The binder covers a largely hydrophobic helical surface and a neighbouring proline-rich patch on a FecR protein domain-containing protein from an Ignavibacteriales bacterium. The structures are predictions, and every binding outcome is computed from them rather than measured.

Target: MDWCTCLRERLAAKGIRLTTVLFALLLFAGEINGQIIGEIFSRSEGEAKFGAVTMRATMESRILLNEAKSRPYLMFGIAGGVVVVADKERKIVYPEGFELQNEKVMMIYSRERIEELLLRGGEEIVYAEQREKAFTLRCGEFILEVGTPCPPYCLE

Starting minibinder: SDEEIKEAKEILKVMKEMNDELMEKLKKYKGSYKEVFESRFNSIEDKLDDLLNNINDLPVLIKLGGELMAEMKIDKKVFDKELEKQ

Folding the sequences together gives this model.
């Protein structure tokens, strides 16, 4: 049973009669705003929230921006001391020719958030940083987090 | 209106019940993504509590409530699939 049907049945069982307009507005708001993945923090906020860096790799911001411009999402990881970037089907787009194990967890971020990070950060280098509490991207004084891990949350 | 806000919060309360049920099912999940699911379900719970307890602006309830609906639909789909592998 899908999630929406389950919700409707529970509301009905409680005798709660939805206005059709209100429920439609909630669903519509989710559809319109849905699937933007990531949140930008100041560097100080992000370091406080997400903890110390345990592993770090870098890539050129220009290269990342170029890979993002034609793709709604990118996936990120650190392997072999380098930043690994994949498209929504987990095909590696950076570094070229890199081979990754199918089960490696990669973090998904939306193009919009990647572009925002790079523009606001304004530096030539973007950092991929595994932290105690999260995987983050950092450019200048800004940190991107609240990503979605694949697996188990893979894009279809 | 005050009645629409009350209605929106009743929907959010049922969403919270549904999220609580996922968290109960998570106690029986033995796969490797337990911490991932726990983090997502706890984040949803905190946001639902915040909306229920602290927000009385209907446009905000609709926007953020709708975003939580979208997240919860994905969470249920992904988690149910992982449970089936057991």

Each round tests swaps on the template, the best design so far. Spelled-out residues belong to the binder, and three-letter names to the target.

## Round 1

Q: Valine 36 rests on Pro149, Pro152 and Tyr153, and glutamate 67 on Asn33. What follows from valine 36 to isoleucine and glutamate 67 to glutamine?

A: Predicted affinity holds steady, and the template stays. Both keep their partners, suggesting that position 67 needs no charge.

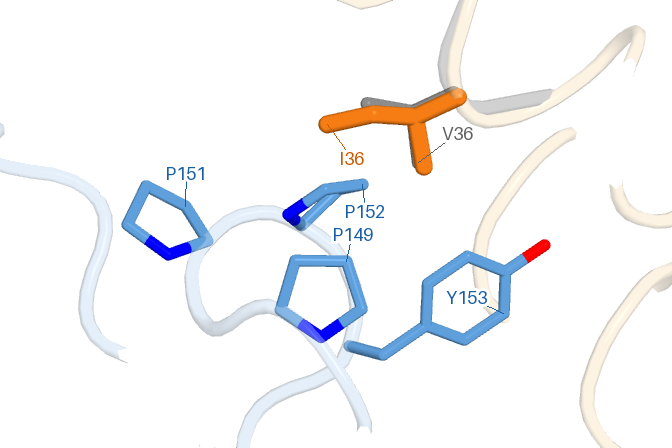
Valine 36 to isoleucine beside Pro149, Pro152 and Tyr153, with the old side chain gray, the new orange and target residues blue. These views use one predicted model apiece and draw its polar contacts as dashes; the description keeps to bonds found in a majority of the models.

## Round 2

Q: Valine 14 touches Leu7, Arg10, Leu11 and Lys14, and isoleucine 74 touches Tyr153. How do valine 14 to tyrosine, isoleucine 74 to tyrosine and, again, valine 36 to isoleucine fare?

A: The template remains, with predicted affinity about level. Tyrosine 14 loses Arg10, while tyrosine 74 adds Ile32 and isoleucine 36 adds Val105. Gains and losses may cancel.

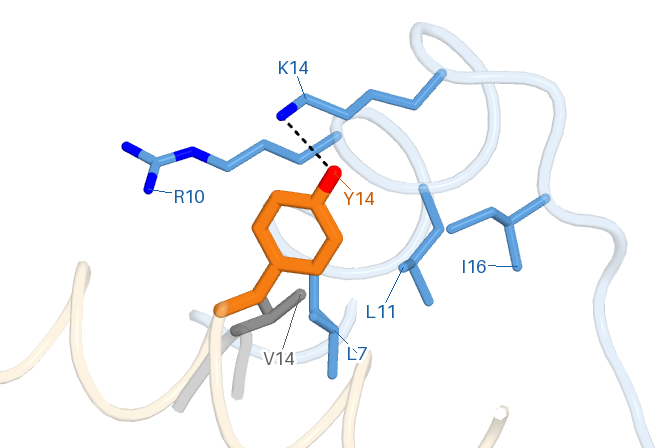
Valine 14 to tyrosine near Leu7, Arg10, Leu11 and Lys14.

## Round 3

Q: Leucine 12 has no steady partner, while arginine 40 packs against and hydrogen-bonds to Tyr153. What about leucine 12 to phenylalanine with arginine 40 to glutamine?

A: Predicted affinity increases, and both swaps enter the template. Phenylalanine reaches Leu26, while glutamine only grazes Tyr153. The new hydrophobic contact may outweigh the lost hydrogen bond, though neither swap is tested alone.

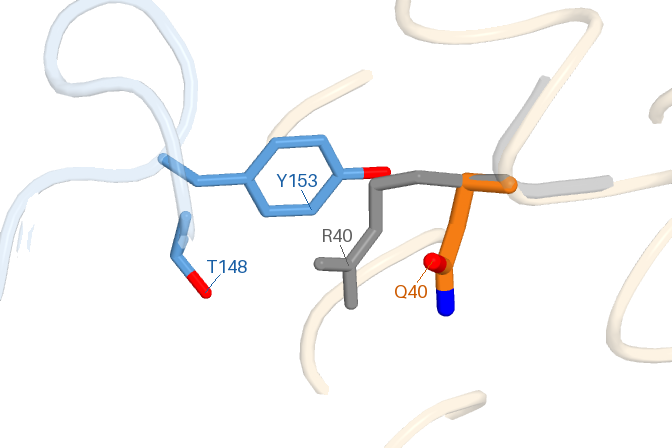
Arginine 40 to glutamine beside Thr148 and Tyr153.

## Round 4

Q: Methionine 69 meets Trp3, Phe23 and Leu26, and lysine 73 meets Trp3 and Cys4. What comes of methionine 69 to leucine and lysine 73 to alanine?

A: Predicted affinity decreases sharply, so both are dropped. Leucine touches only Leu7, and alanine only Trp3. Branched leucine probably cannot follow methionine's longer, flexible path between target side chains.

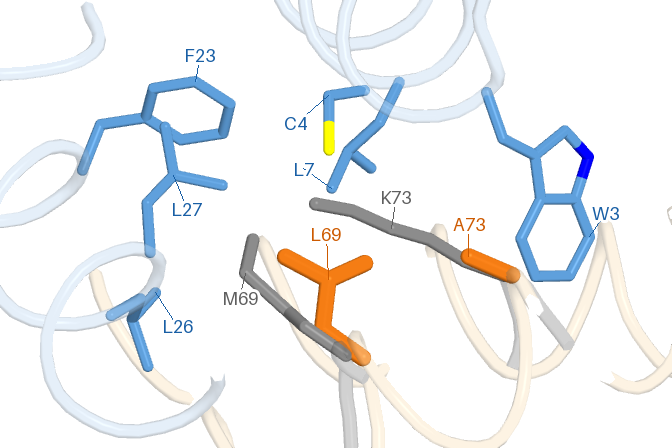
Methionine 69 to leucine and lysine 73 to alanine near Trp3, Cys4, Leu7, Phe23 and Leu26.

## Round 5

Q: Tyrosine 33 lies on Pro151 and Pro152, and isoleucine 74 on Tyr153. What if tyrosine 33 to phenylalanine and isoleucine 74 to glutamate accompany methionine 69 to leucine?

A: A large decrease in predicted affinity rules out this set. Positions 33 and 74 keep their partners, but leucine again trades methionine's contacts for Leu7, making it the likeliest cause.

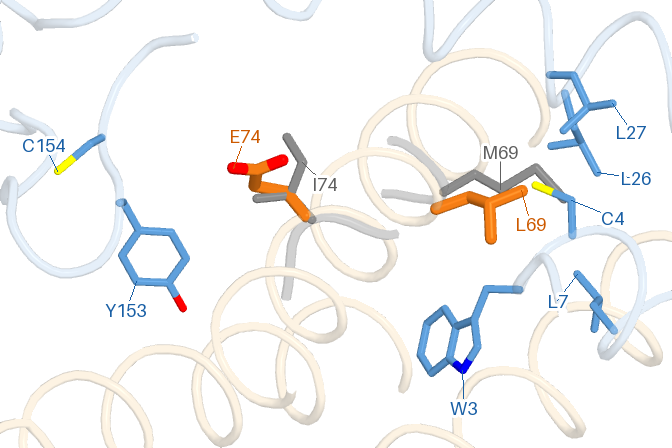
Methionine 69 to leucine and isoleucine 74 to glutamate near Trp3, Leu7, Leu26 and Tyr153.

## Round 6

Q: Valine 36 still sits on Pro149, Pro152 and Tyr153, and lysine 73 on Trp3 and Cys4. How does valine 36 to isoleucine do with lysine 73 to isoleucine?

A: The pair joins the template as predicted affinity increases. Position 36 keeps its partners, isoleucine 73 touches just Trp3, and methionine 69 gains Leu27. Since isoleucine 36 brought no gain in earlier combinations, the benefit may come from an uncharged, hydrophobic neighbour for Trp3.

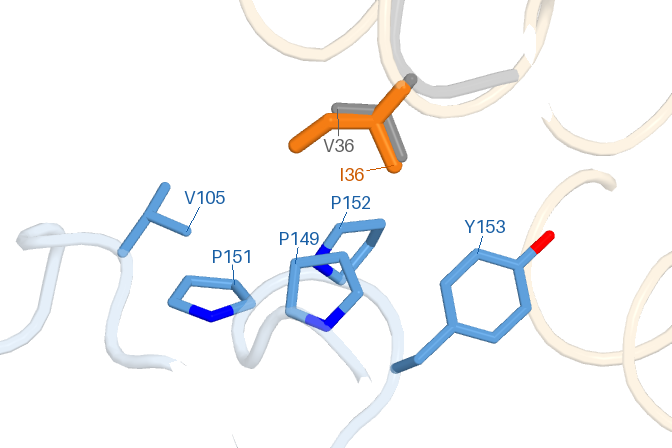
Valine 36 to isoleucine among Val105, Pro149, Pro152 and Tyr153.

## Round 7

Q: Phenylalanine 12 contacts Leu26, and phenylalanine 37 covers Pro152 and Tyr153. What happens with phenylalanine 12 to tryptophan and phenylalanine 37 to methionine?

A: Predicted affinity decreases, and neither is kept. Tryptophan finds no stable partner, methionine merely brushes the patch, and aspartate 75 loses its hydrogen bond to Tyr153. Tryptophan may be too bulky, while methionine lacks a flat ring to lay against proline.

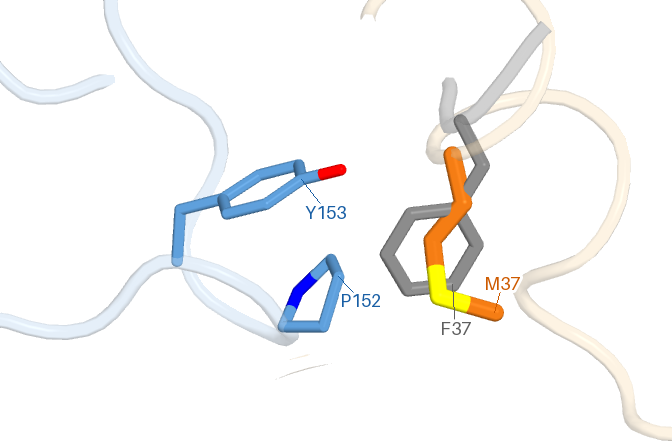
Phenylalanine 37 to methionine beside Pro152 and Tyr153.

## Round 8

Q: Glutamate 21 forms a salt bridge with Arg10, while isoleucines 36 and 74 sit at the Tyr153 patch. Where do glutamate 21 to aspartate, isoleucine 36 to valine and isoleucine 74 to leucine lead?

A: They lead to a decrease in predicted affinity and are discarded. All three keep their partners, so the contacts do not explain it.

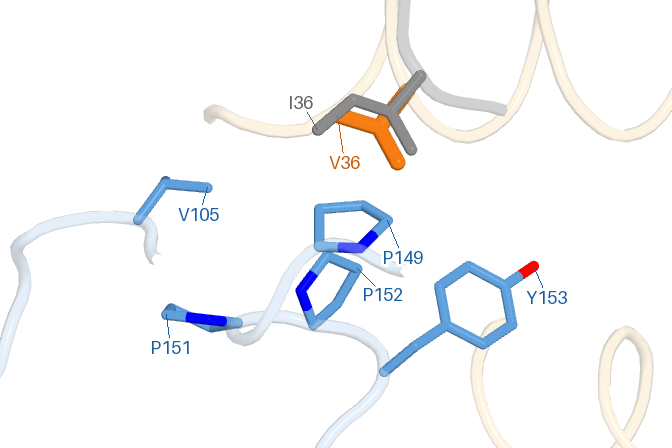
Isoleucine 36 to valine near Pro149, Pro152 and Tyr153.

## Round 9

Q: Phenylalanine 12 touches Leu26, valine 14 the helix from Leu7 to Lys14, and glutamate 67 Asn33. What results from phenylalanine 12 to aspartate, valine 14 to tyrosine and glutamate 67 to valine?

A: Predicted affinity decreases steeply, and the template stands. The binder cannot be placed reliably. Tyrosine 14 was tolerated earlier, so a charge facing Leu26 is a plausible culprit, though valine 67 may contribute.

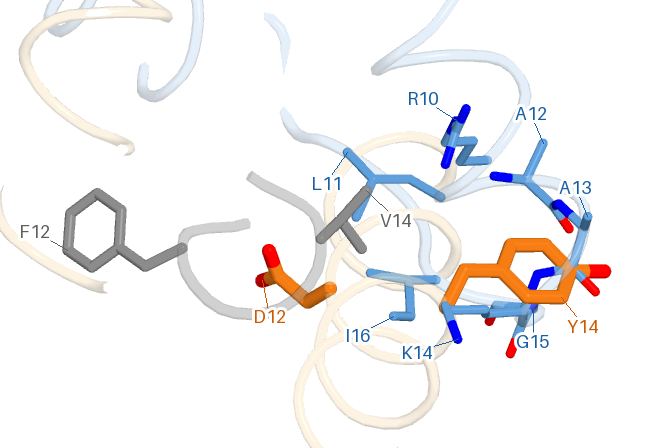
Valine 14 to tyrosine and phenylalanine 12 to aspartate, overlaid on the template's pose near Arg10, Leu11 and Lys14.

## Round 10

Q: Alanine 8 skims Leu22, and lysine 63 skims Ala29 and Asn33. What is the effect of alanine 8 to glutamine and lysine 63 to isoleucine?

A: Predicted affinity is essentially unchanged, as is the template. Neither new residue holds a contact, suggesting that both positions are peripheral.

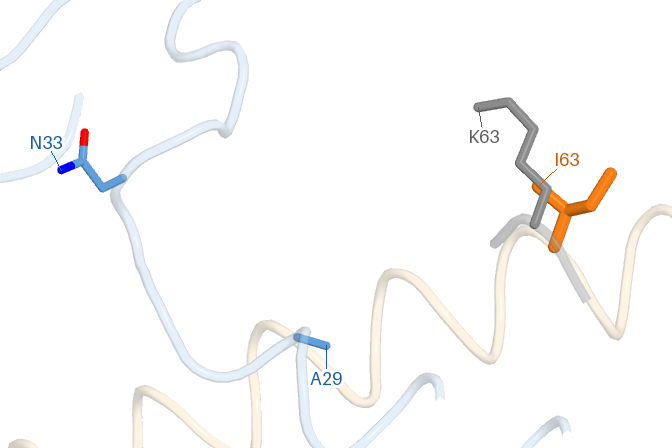
Lysine 63 to isoleucine near Ala29 and Asn33.

## Round 11

Q: Glutamate 4 grazes Leu22, valine 14 meets Leu7, Arg10, Leu11 and Lys14, and serine 39 has no regular partner. How about glutamate 4 to leucine, valine 14 to threonine and serine 39 to arginine?

A: Predicted affinity increases, and all three are carried forward. Threonine, similar to valine in shape, keeps the packing on Leu7, Arg10 and Leu11 and hydrogen-bonds to Lys14. Leucine lightly touches Thr19 and Leu22, and arginine brushes Lys133. The hydrogen bond may help, but its share cannot be separated.

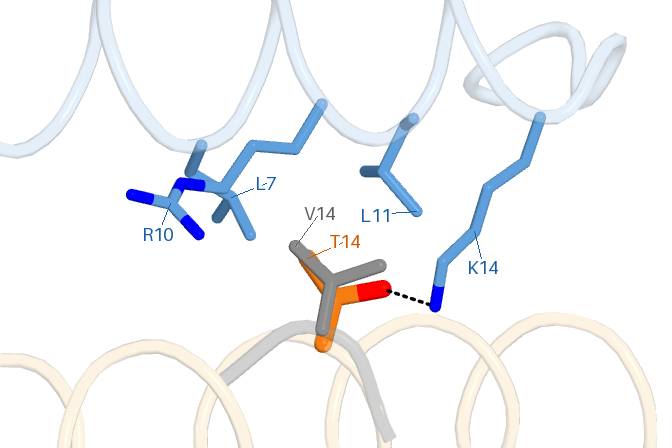
Valine 14 to threonine among Leu7, Arg10, Leu11 and Lys14.

## Round 12

Q: Methionine 18 contacts Trp3, Cys6, Leu7 and Arg10, and alanine 70 faces Gly30. What do methionine 18 to tryptophan and alanine 70 to threonine bring?

A: They bring a large decrease in predicted affinity and are set aside. Tryptophan retains only Trp3 and Cys6, and threonine leaves Gly30, scarcely reaching Ile32. Both sites probably lack room for extra bulk.

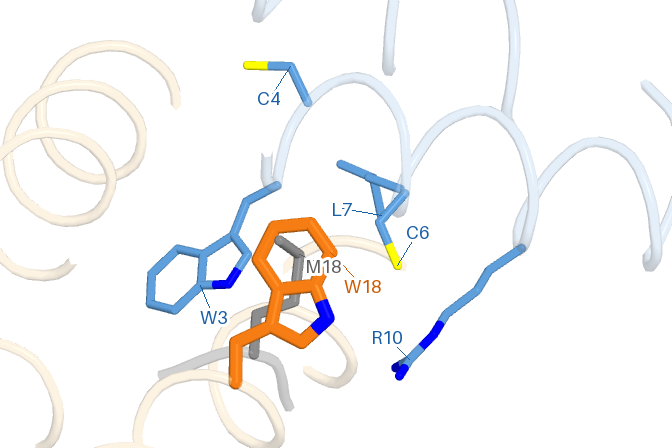
Methionine 18 to tryptophan near Trp3, Cys6, Leu7 and Arg10.

## Round 13

Q: Leucine 4 brushes Thr19 and Leu22, and valine 78 rests on Pro152 and Tyr153. What follows from leucine 4 to lysine and valine 78 to isoleucine?

A: The template is retained, since predicted affinity decreases. Isoleucine 78 keeps its partners, but lysine meets Val21, and isoleucine 11 and phenylalanine 12 trade Leu26 for Leu25. The binder's first helix may be seated less well.

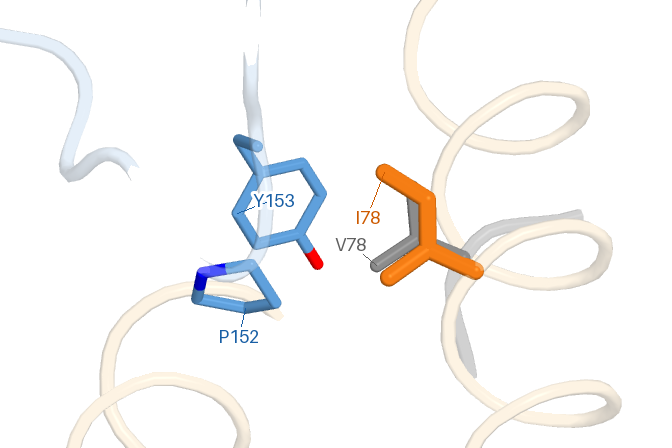
Valine 78 to isoleucine beside Pro152 and Tyr153.

## Round 14

Q: Glutamate 21 pairs with Arg10, tyrosine 33 with Pro151 and Pro152, and lysine 76 with Trp3. How do glutamate 21 to isoleucine, tyrosine 33 to phenylalanine and lysine 76 to alanine perform?

A: Predicted affinity decreases markedly, and none is adopted. Phenylalanine adds Val105 and alanine still touches Trp3, but isoleucine cannot form the Arg10 salt bridge. That loss may matter, although phenylalanine 33 also appeared in an earlier setback.

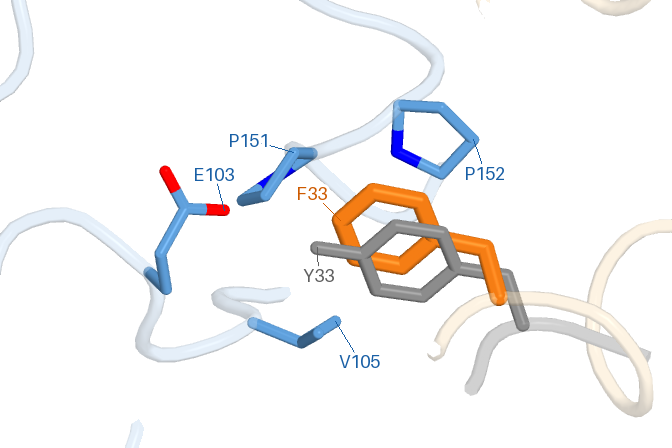
Tyrosine 33 to phenylalanine near Val105, Pro151 and Pro152.

## Round 15

Q: Glutamate 10 touches Ile16, isoleucine 11 nestles among Leu11, Leu18, Leu22 and Leu26, and glycine 65 skirts Leu26. What comes of glutamate 10 to methionine, isoleucine 11 to glutamate and glycine 65 to glutamate?

A: With a steep decrease in predicted affinity, all are rejected. The binder shifts, methionine only grazes Lys14, and neither new glutamate holds a contact. Burying charge among leucines is probably too costly.

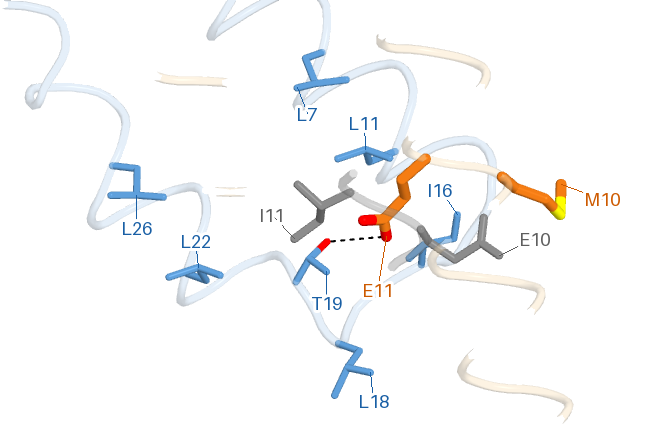
Isoleucine 11 to glutamate and glutamate 10 to methionine near Leu11, Ile16, Leu18, Leu22 and Leu26.

## Round 16

Q: Phenylalanine 12 meets Leu26, and methionine 69 spans Trp3, Phe23, Leu26 and Leu27. What about phenylalanine 12 to leucine with methionine 69 to leucine?

A: Predicted affinity decreases greatly, leaving the template in place. Leucine 12 has no lasting contact, and leucine 69 gains Leu7 but loses Trp3 and Leu26. Both side chains seem too short.

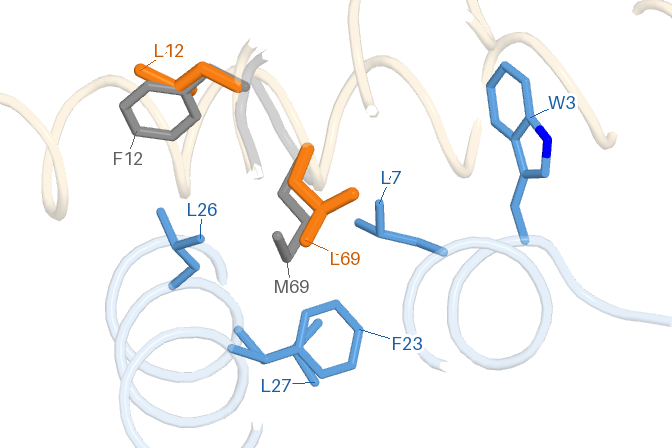
Methionine 69 to leucine and phenylalanine 12 to leucine near Trp3, Leu7, Phe23, Leu26 and Leu27.

## The resulting design

The best design comes from round 11, with a confidently modelled interface and predicted affinity far above the start.

Final sequence: SDELIKEAKEIFKTMKEMNDELMEKLKKYKGSYKEIFERQFNSIEDKLDDLLNNINDLPVLIKLGGELMAEMIIDKKVFDKELEKQ

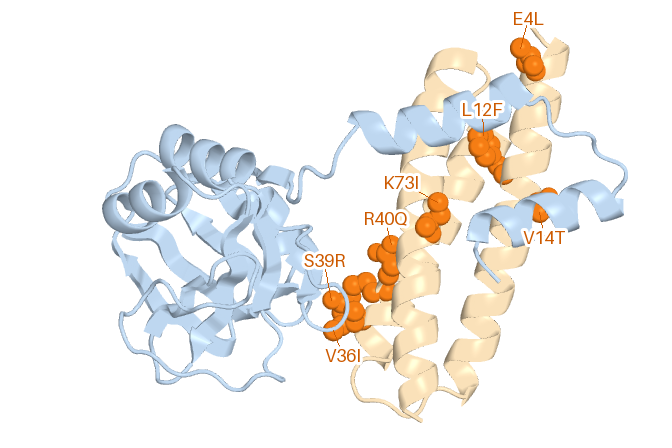
The whole complex, with the target pale blue, the binder pale orange and changed side chains as orange spheres.

## What this target wants

Because swaps come in groups, individual preferences are inferences. On the helical surface, the predictions favor isoleucine 11 and phenylalanine 12 against Leu26, with flexible methionines 18 and 69 and hydrophobic isoleucine 73 around Trp3. Small alanine 70 suits Gly30. At the polar edge, they favor threonine 14 bonding to Lys14 and glutamate 21 pairing with Arg10.

At the Pro152 and Tyr153 patch, they favor aromatic rings at binder positions 33 and 37, isoleucine 36, and aspartate 75 as a hydrogen-bond partner.

The predictions argue against charge at binder positions 11 and 12, extra bulk at 18 and 70, and, most consistently, leucine at 69.